Engineer: The target is a bacterial DUF86 domain-containing protein, and the binder is a 68-residue minibinder.

Target sequence: MNPEKIQWLRGELVNLESAATHLQFSLERSQQLIHCSTWALEELERLESLTSRFARLADLLIQRVMRLIDELELTPQGTVLDRIQRAEKRGWMAQAGQLVQIRELRNLIAHEYANDKMPEIYRAVVTLTPVLLAAIPQVKQYSNALISRYDAGIV

Starting binder: PTLKELIKFLIALIIDFIRTIRSFGKKAAAGEPSEQEPEEFKDDVENDLFDIKLAILKIEKKIKEENQ

Folding the sequences together gives this model.
């Protein structure tokens, strides 16, 4: 049994909840801004914060938490597509394709995809943030059940 | 998005893949215990290749559109 990985999952869930709270706040402040085609410097700062927080939450979920859960359940890695489809089966995403979209958007953000395309990035972030945020309670509930089985010594 | 922008994005993803390989290779060459388990390395490689494949498909679609 991997008590260190269970403790690691507990810590990642705290990080996940914090990142989700920050992202939700930024969405609420900034979602109306996507109806404009130009922005003042203050408005750009808000959109950039929203975009950064989206990427951070997506990374925590996809690159750390989902991987850790698969390891704890001794799930064969399989392909990336298999992991994406498991997210739908576990009830974390309504459709597996939404996770592909979130993953692609995170990659665009991380690589500073063309500055003249940033309005399209901001709109995509506003569109996909509710989808990403909706997954978080489901992942937490799933993870808490896993932790509870470990704490009780249940196989 | 232009073909030039799509190719720039593909190049960025390839650089990520090279970094993944170099990071694992440095630890193996140094003879140190790797904090990155072999299964984590395999997963990182699979993720990088998935992203590269999607970027290539978008480039292929763009080329077909411009040839019409």
């Amino acid at each position: 049994m991997n008590p260190e990985k269970i403790q690691w999952l507990r810590g990642e869930l705290v990080n996940l909840e914090s990142a989700a709270t920050h992202l939700q706040f930024s969405l609420e402040r900034s979602q109306q801004l996507i109806h404009c085609s130009t922005w003042a410097l203050e408005e750009l700062e808000r959109l950039e914060s929203l975009t950064s927080r989206f990427a951070r939450l997506a990374d925590l979920l996809i690159q750390r938490v989902m991987r850790l859960i698969d390891e704890l359940e001794l799930t064969p890695q399989g392909t990336v597509l298999d992991r994406i489809q498991r997210a739908e089966k576990r009830g974390w995403m309504a459709q597996a394709g939404q996770l592909v979209q979130i993953r692609e958007l995170r990659n665009l953000i991380a690589h500073e995809y063309a500055n003249d395309k940033m309005p399209e990035i901001y709109r995509a972030v506003v569109t996909l943030t509710p989808v990403l945020l909706a997954a978080i309670p489901q992942v937490k509930q799933y993870s808490n059940a896993l932790i509870s089985r470990y704490d009780a010594g249940i196989v | 998005p232009t073909l030039k922008e799509l190719i720039k994005f593909l190049i960025a993803l390839i650089i990520d893949f090279i970094r993944t390989i170099r990071s694992f290779g440095k630890k193996a060459a140094a003879g140190e215990p790797s904090e990155q388990e072999p299964e984590e390395f395999k997963d990182d490689v699979e993720n990088d290749l998935f992203d590269i494949k999607l970027a290539i498909l978008k480039i292929e679609k763009k080329i077909k559109e411009e040839n019409q």

Where is the site?

Analyst: It is largely helical. Target I62, V80 and I84 offer a nonpolar patch bordered by R67, R83 and R103, and the binder's second helix lies along it. The first helix faces target N107, L108, H111 and the loop carrying Y113. All structures here, and all gains, losses and ties, are computational estimates rather than measurements.

Engineer: The first round pairs Q36M with N47W. Binder Q36, in a loop, has no lasting contact, while N47 rests against target V80 and hydrogen-bonds to R103. Do these mutations make a better binder?

Analyst: Yes, by prediction, and the pair becomes the parent sequence, the best design so far. W47 gives up the hydrogen bonding but spreads over target I62, V80, I84 and R103. M36 stays clear of the target, so a large ring covering the nonpolar patch is the likelier cause, though the mutations aren't separated.

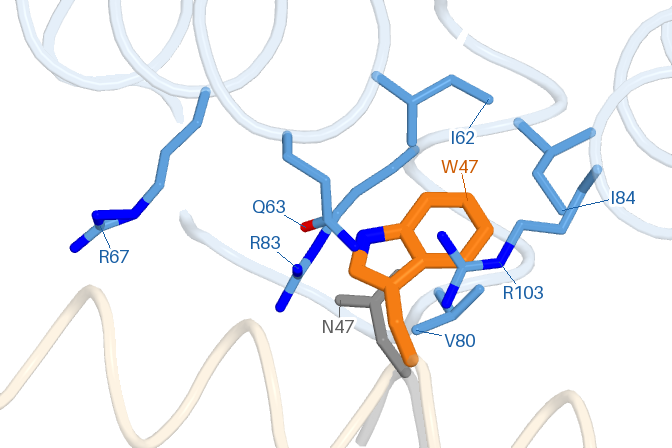
N47W near target I62, V80, I84 and R103, with the old side chain gray, the new one orange and target residues blue. Here and below, any dashes link polar atoms that lie close in one sampled model; the text follows the consensus of the predictions, so the two can differ.

Engineer: Binder F50, on the second helix, leans on target V80 and I84. Is F50M harmful or helpful to the complex?

Analyst: Neither; it is modelled as roughly neutral, so the parent keeps F50. Methionine reaches the same residues, suggesting that a flexible nonpolar chain can stand in for the ring.

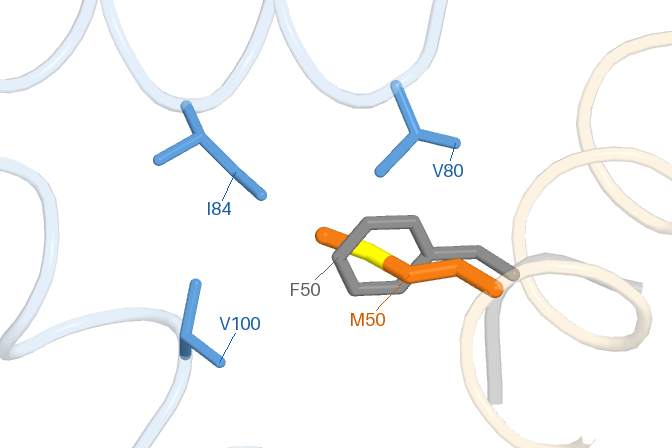
F50M with target V80, I84 and V100.

Engineer: On the first helix, L13 sits against target N107. Is binding lower or higher after L13M?

Analyst: Predicted binding is essentially the same, and L13 stays. M13 also reaches target H111, but binder D16 stops packing there, so the changes may offset each other.

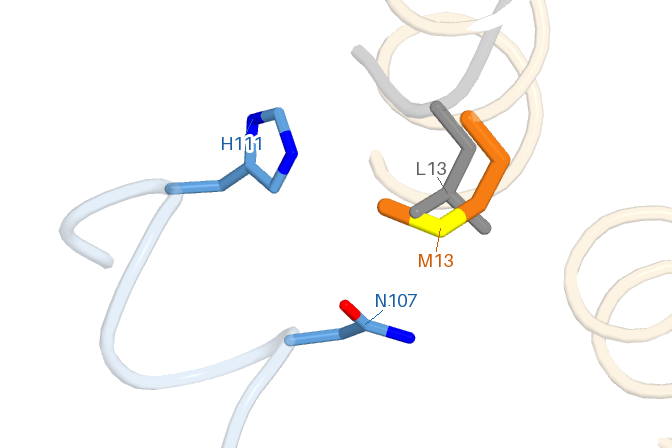
L13M with target N107 and H111.

Engineer: Nearby, binder L6 only grazes target Y113. Is L6I a neutral change?

Analyst: Yes, it computes as neutral and isn't kept. I6 makes no consistent contact, but there was probably little to lose.

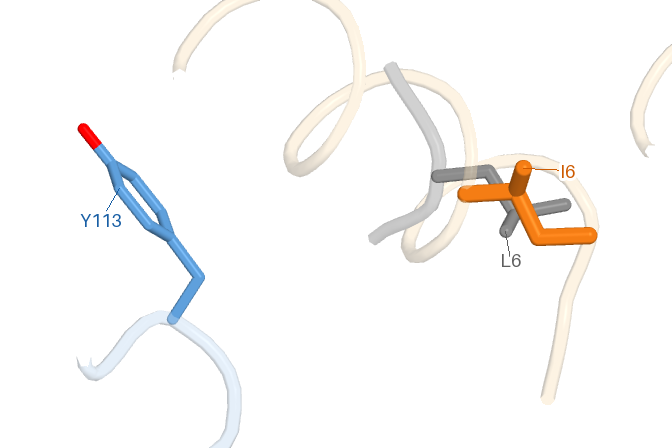
L6I with target Y113.

Engineer: D43, on the second helix, lies against target R67 and forms a salt bridge with R83. Does D43N improve the binder?

Analyst: It does in the predictions, and it joins the parent sequence. N43 stays against R67 and hydrogen-bonds to target Q63 and R83, while binder W47 gains contact with Q63. An amide can donate as well as accept hydrogen bonds, which may suit this spot better than a charge.

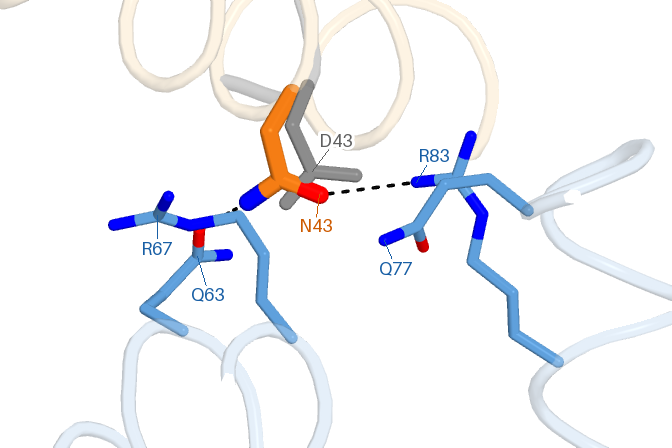
D43N with target Q63, R67 and R83.

Engineer: Back to binder L13, against target N107. Does L13T harm or help?

Analyst: It is predicted to harm, so leucine remains. T13 loses touch with the target. Threonine is short and less comfortable in helices, and since methionine is tolerated, this position seems to need reach.

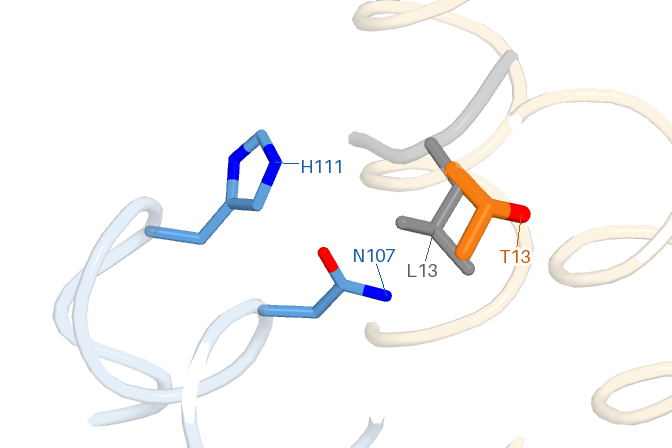
L13T with target N107 and H111.

Engineer: Next come E40Q and F50M together. On the second helix, E40 touches target R67, and F50 covers V80 and I84. Is binding lower or higher?

Analyst: Lower, as modelled, and neither is kept. Both replacements retain those contacts, but binder E46 loses its salt bridge to target R83, and L54 leaves E104. F50M alone was neutral on the earlier parent, so suspicion falls on removing the negative charge beside R67.

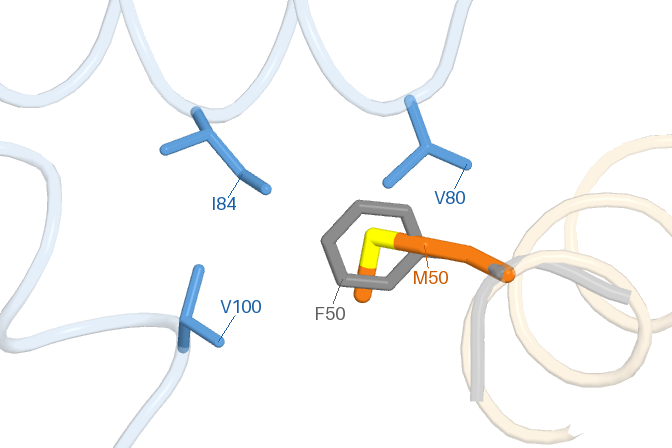
F50M with target V80, I84 and V100.

Engineer: Binder D48 just brushes target R103. Is D48V neutral for binding?

Analyst: Yes, the prediction hardly moves, and the parent is unchanged. Valine is equally distant from R103, so the charge here apparently contributes little.

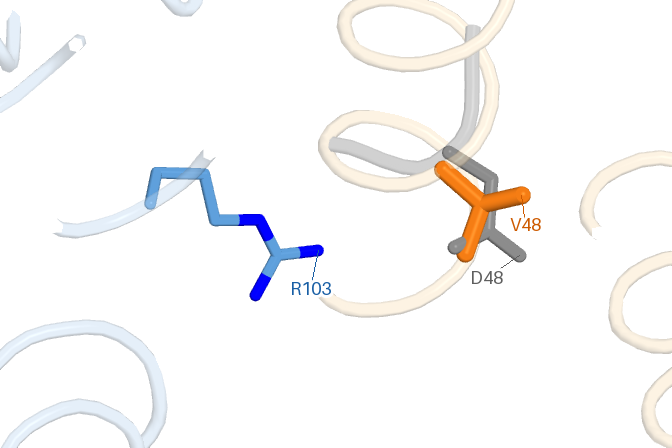
D48V with target R103.

Engineer: Binder W47 spans target I62, Q63, V80, I84 and R103. Does W47L make a better binder?

Analyst: No, a far worse one by prediction, so tryptophan stays. L47 reaches only Q63 and V80, and the neighboring N43 bond to target Q63 and E46 bridge to R83 disappear. Leucine is nonpolar but seems too small to cover the patch.

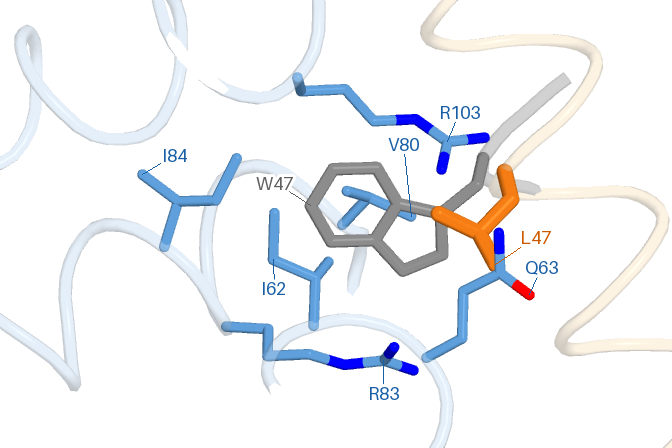
W47L with target I62, Q63, V80, I84 and R103.

Engineer: Now D16S with W47D. D16, on the first helix, hydrogen-bonds to target H111, and W47 fills that same patch. Harmful or helpful?

Analyst: Very harmful in the model, and both are dropped. S16 scarcely meets H111. D47 forms salt bridges with target R67 and R83, but abandons I62, I84 and R103, and binder N43 loses its hydrogen bonds. Given the leucine result, losing the ring could be explanation enough, though D16S may contribute.

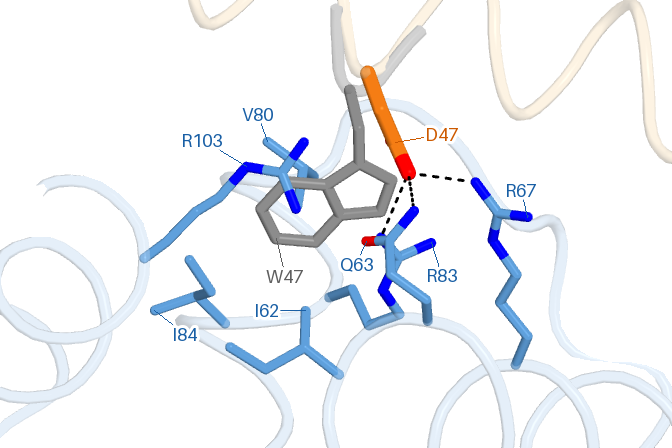
W47D with target I62, R67, V80, R83 and I84.

Engineer: What about F50Y with K58H? F50 rests on target V80 and I84, and K58, further along the second helix, makes a salt bridge to E104. Does binding fall or rise?

Analyst: Predicted binding falls sharply, so the parent stands. The variant can't be placed reliably on the target, leaving its contacts unknown. Tyrosine might push a hydroxyl into nonpolar surroundings, and the shorter, mostly uncharged histidine might lose the bridge.

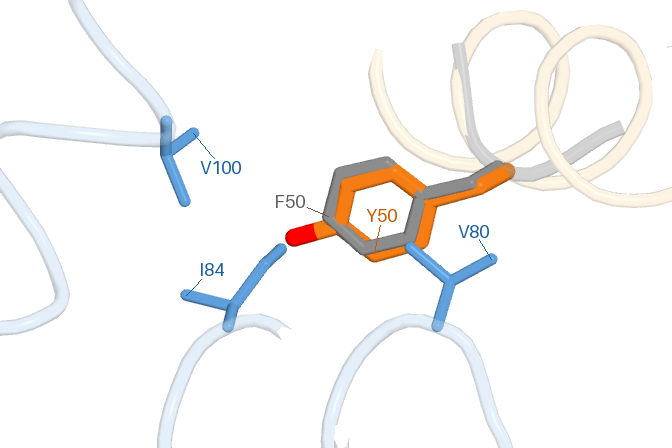
F50Y overlaid on the parent's pose, with target V80, I84 and V100.

Engineer: Binder E40 lies against target R67. Is E40W a neutral change?

Analyst: No, it is computed to be detrimental and is discarded. W40 contacts target W8, R64, R67 and L68, yet the broader footprint doesn't pay. As with glutamine, removing an acid near arginine may be the cost.

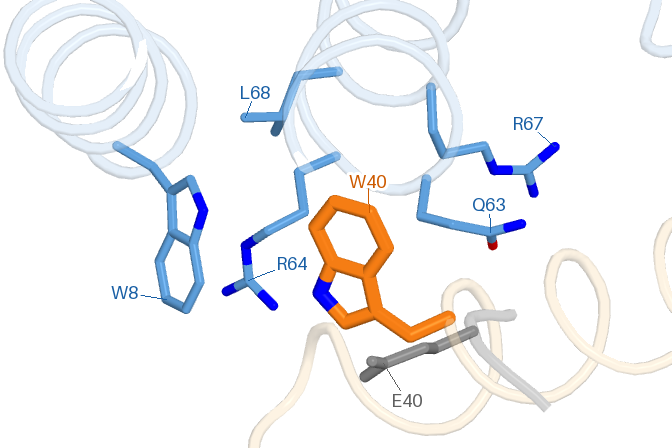
E40W with target W8, R64, R67 and L68.

Engineer: The next round combines N43Q, W47I and D51N. N43 hydrogen-bonds to target Q63 and R83, W47 covers the nonpolar patch, and D51 pairs with R103 and hydrogen-bonds to N107. Is this a better binder?

Analyst: No, it is predicted to be much worse, with no dependable binding pose, and nothing carries forward. Shrinking position 47 is a likely culprit, but lengthening the amide at 43 or neutralizing D51 could also hurt.

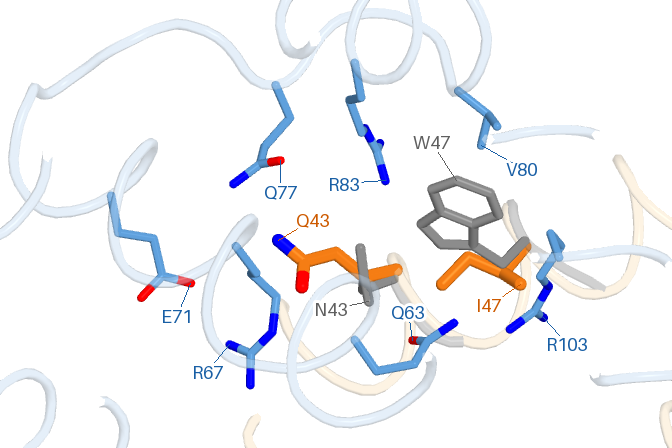
W47I and N43Q overlaid on the parent's pose, with target Q63, R67, V80, R83 and R103.

Engineer: Early in the first helix, E5 sits near target D116, another negative charge. Is E5D harmful or helpful?

Analyst: Neither, according to the model, so E5 stays. D5 touches target Y113 and forms a salt bridge with K117. Those contacts look attractive and don't explain the tie.

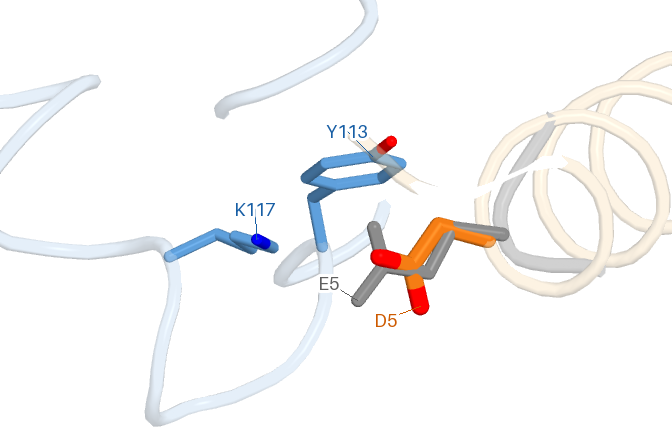
E5D with target Y113 and K117.

Engineer: Now E5D comes with L54Y and K58L. E5 is near target D116, while on the second helix L54 rests against E104 and K58 pairs with its charge. Lower or higher?

Analyst: Expected binding is far lower, and the parent is retained. D5 again bridges to target K117 and Y54 still touches E104, but L58 hardly reaches it. Since E5D alone is neutral, the lost salt bridge at 58, the bulkier ring at 54, or both are probably responsible.

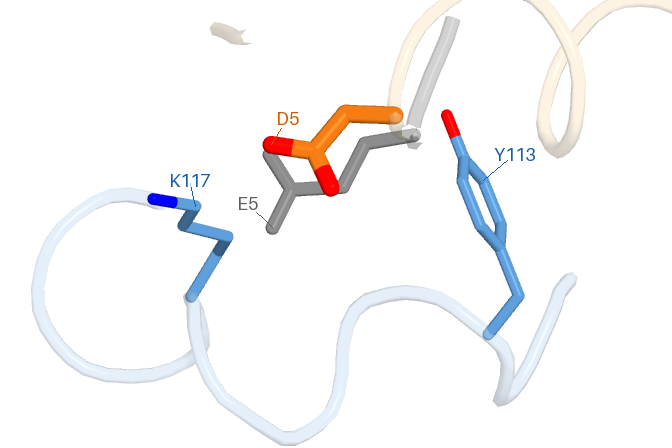
E5D with target Y113 and K117.

Engineer: At the binder's tip, P1 skims target Y113. Is P1F neutral?

Analyst: Yes, by prediction, and it isn't adopted. F1 settles against target L108 and K117, but a chain end may be too mobile to benefit.

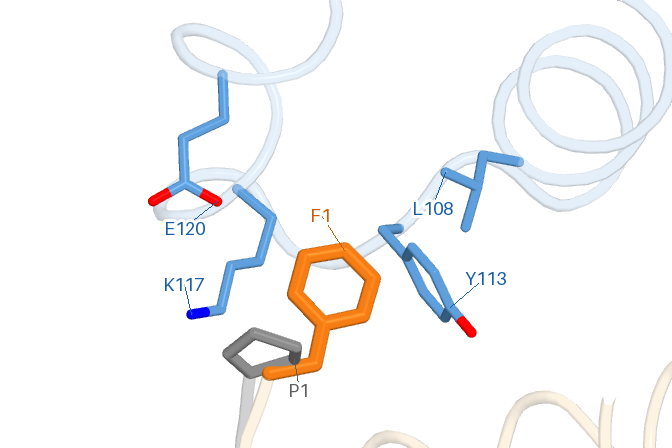
P1F with target L108, Y113 and K117.

Engineer: Binder E40 touches target R67, and E46 forms a salt bridge with R83. Do E40M and E46V together make a better binder?

Analyst: No, the predicted result is far worse, and both acids stay. No trustworthy pose emerges. Stripping negative charge from beside these arginines is a plausible cause, though each mutation's share is unknown.

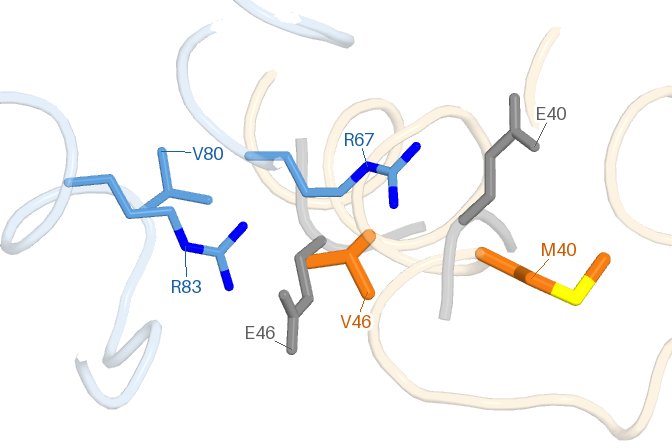
E40M and E46V overlaid on the parent's pose, with target R67, V80 and R83.

Engineer: Take F9Y, D48M and L49I. On the first helix, F9 nestles against target N107, L108 and H111. On the second, D48 brushes R103 and L49 has no regular contact. Harmful or helpful?

Analyst: Helpful, as computed, and all three enter the parent sequence. Y9 hydrogen-bonds to target N107 and packs against N107, L108 and Y113, leaving H111. M48 and I49 remain marginal or out of contact. That points to tyrosine's hydroxyl, although no variant isolates it.

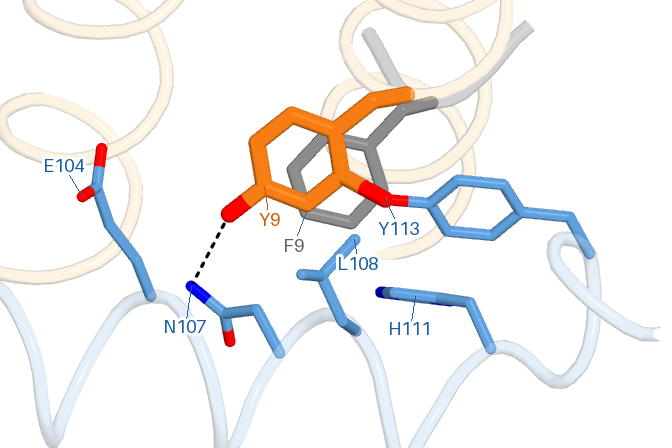
F9Y with target N107, L108, H111 and Y113.

Engineer: Binder D16 touches and hydrogen-bonds to target H111. Is binding lower or higher after D16A?

Analyst: Neither; the estimate is essentially the same, so D16 remains. Alanine nearly loses H111, while binder E5 gains contact with target K117. The hydrogen bond appears dispensable, perhaps because water competes for it.

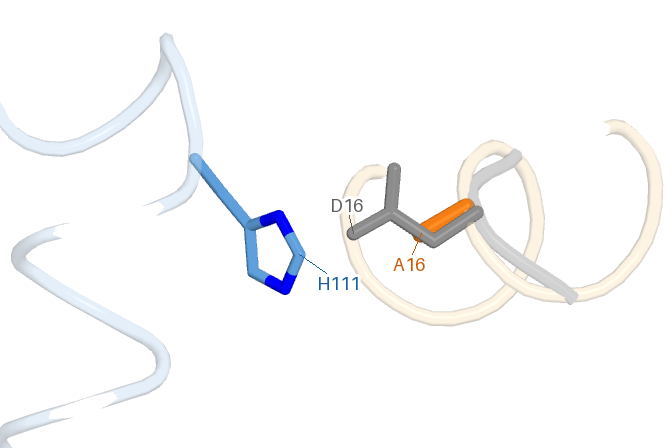
D16A with target H111.

Engineer: Which design comes out best overall?

Analyst: The one carrying F9Y, Q36M, D43N, N47W, D48M and L49I. It is predicted to bind far better than the start, with a confidently modelled interface.

Final binder: PTLKELIKYLIALIIDFIRTIRSFGKKAAAGEPSEMEPEEFKNDVEWMIFDIKLAILKIEKKIKEENQ

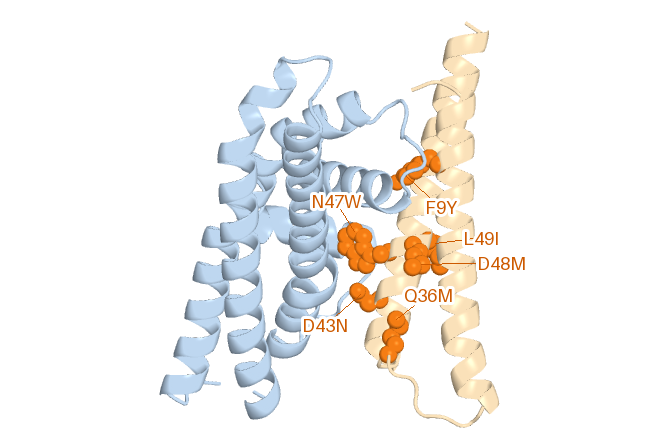
The final complex, with the target pale blue, the binder pale orange and side chains that differ from the start as orange spheres.

Engineer: So what does this target want from a binder?

Analyst: The predictions favor tryptophan at binder position 47, covering target I62, V80 and I84, with a nonpolar neighbor such as phenylalanine at 50. Around that core they favor asparagine at 43 for target Q63 and R83, and acids at 40 and 46 beside R67 and R83. Binder D51 facing R103, and L54 and K58 facing E104, look worth keeping, though they were changed only in combinations.

On the first helix, the models favor leucine or methionine at 13 and probably tyrosine at 9, both against target N107. Binder positions 1, 5, 6, 16 and 48 tolerate the individual swaps tried. The predictions argue against shrinking 47, shortening 13 or removing the second helix's charge partners, and extra contacts alone don't ensure a gain.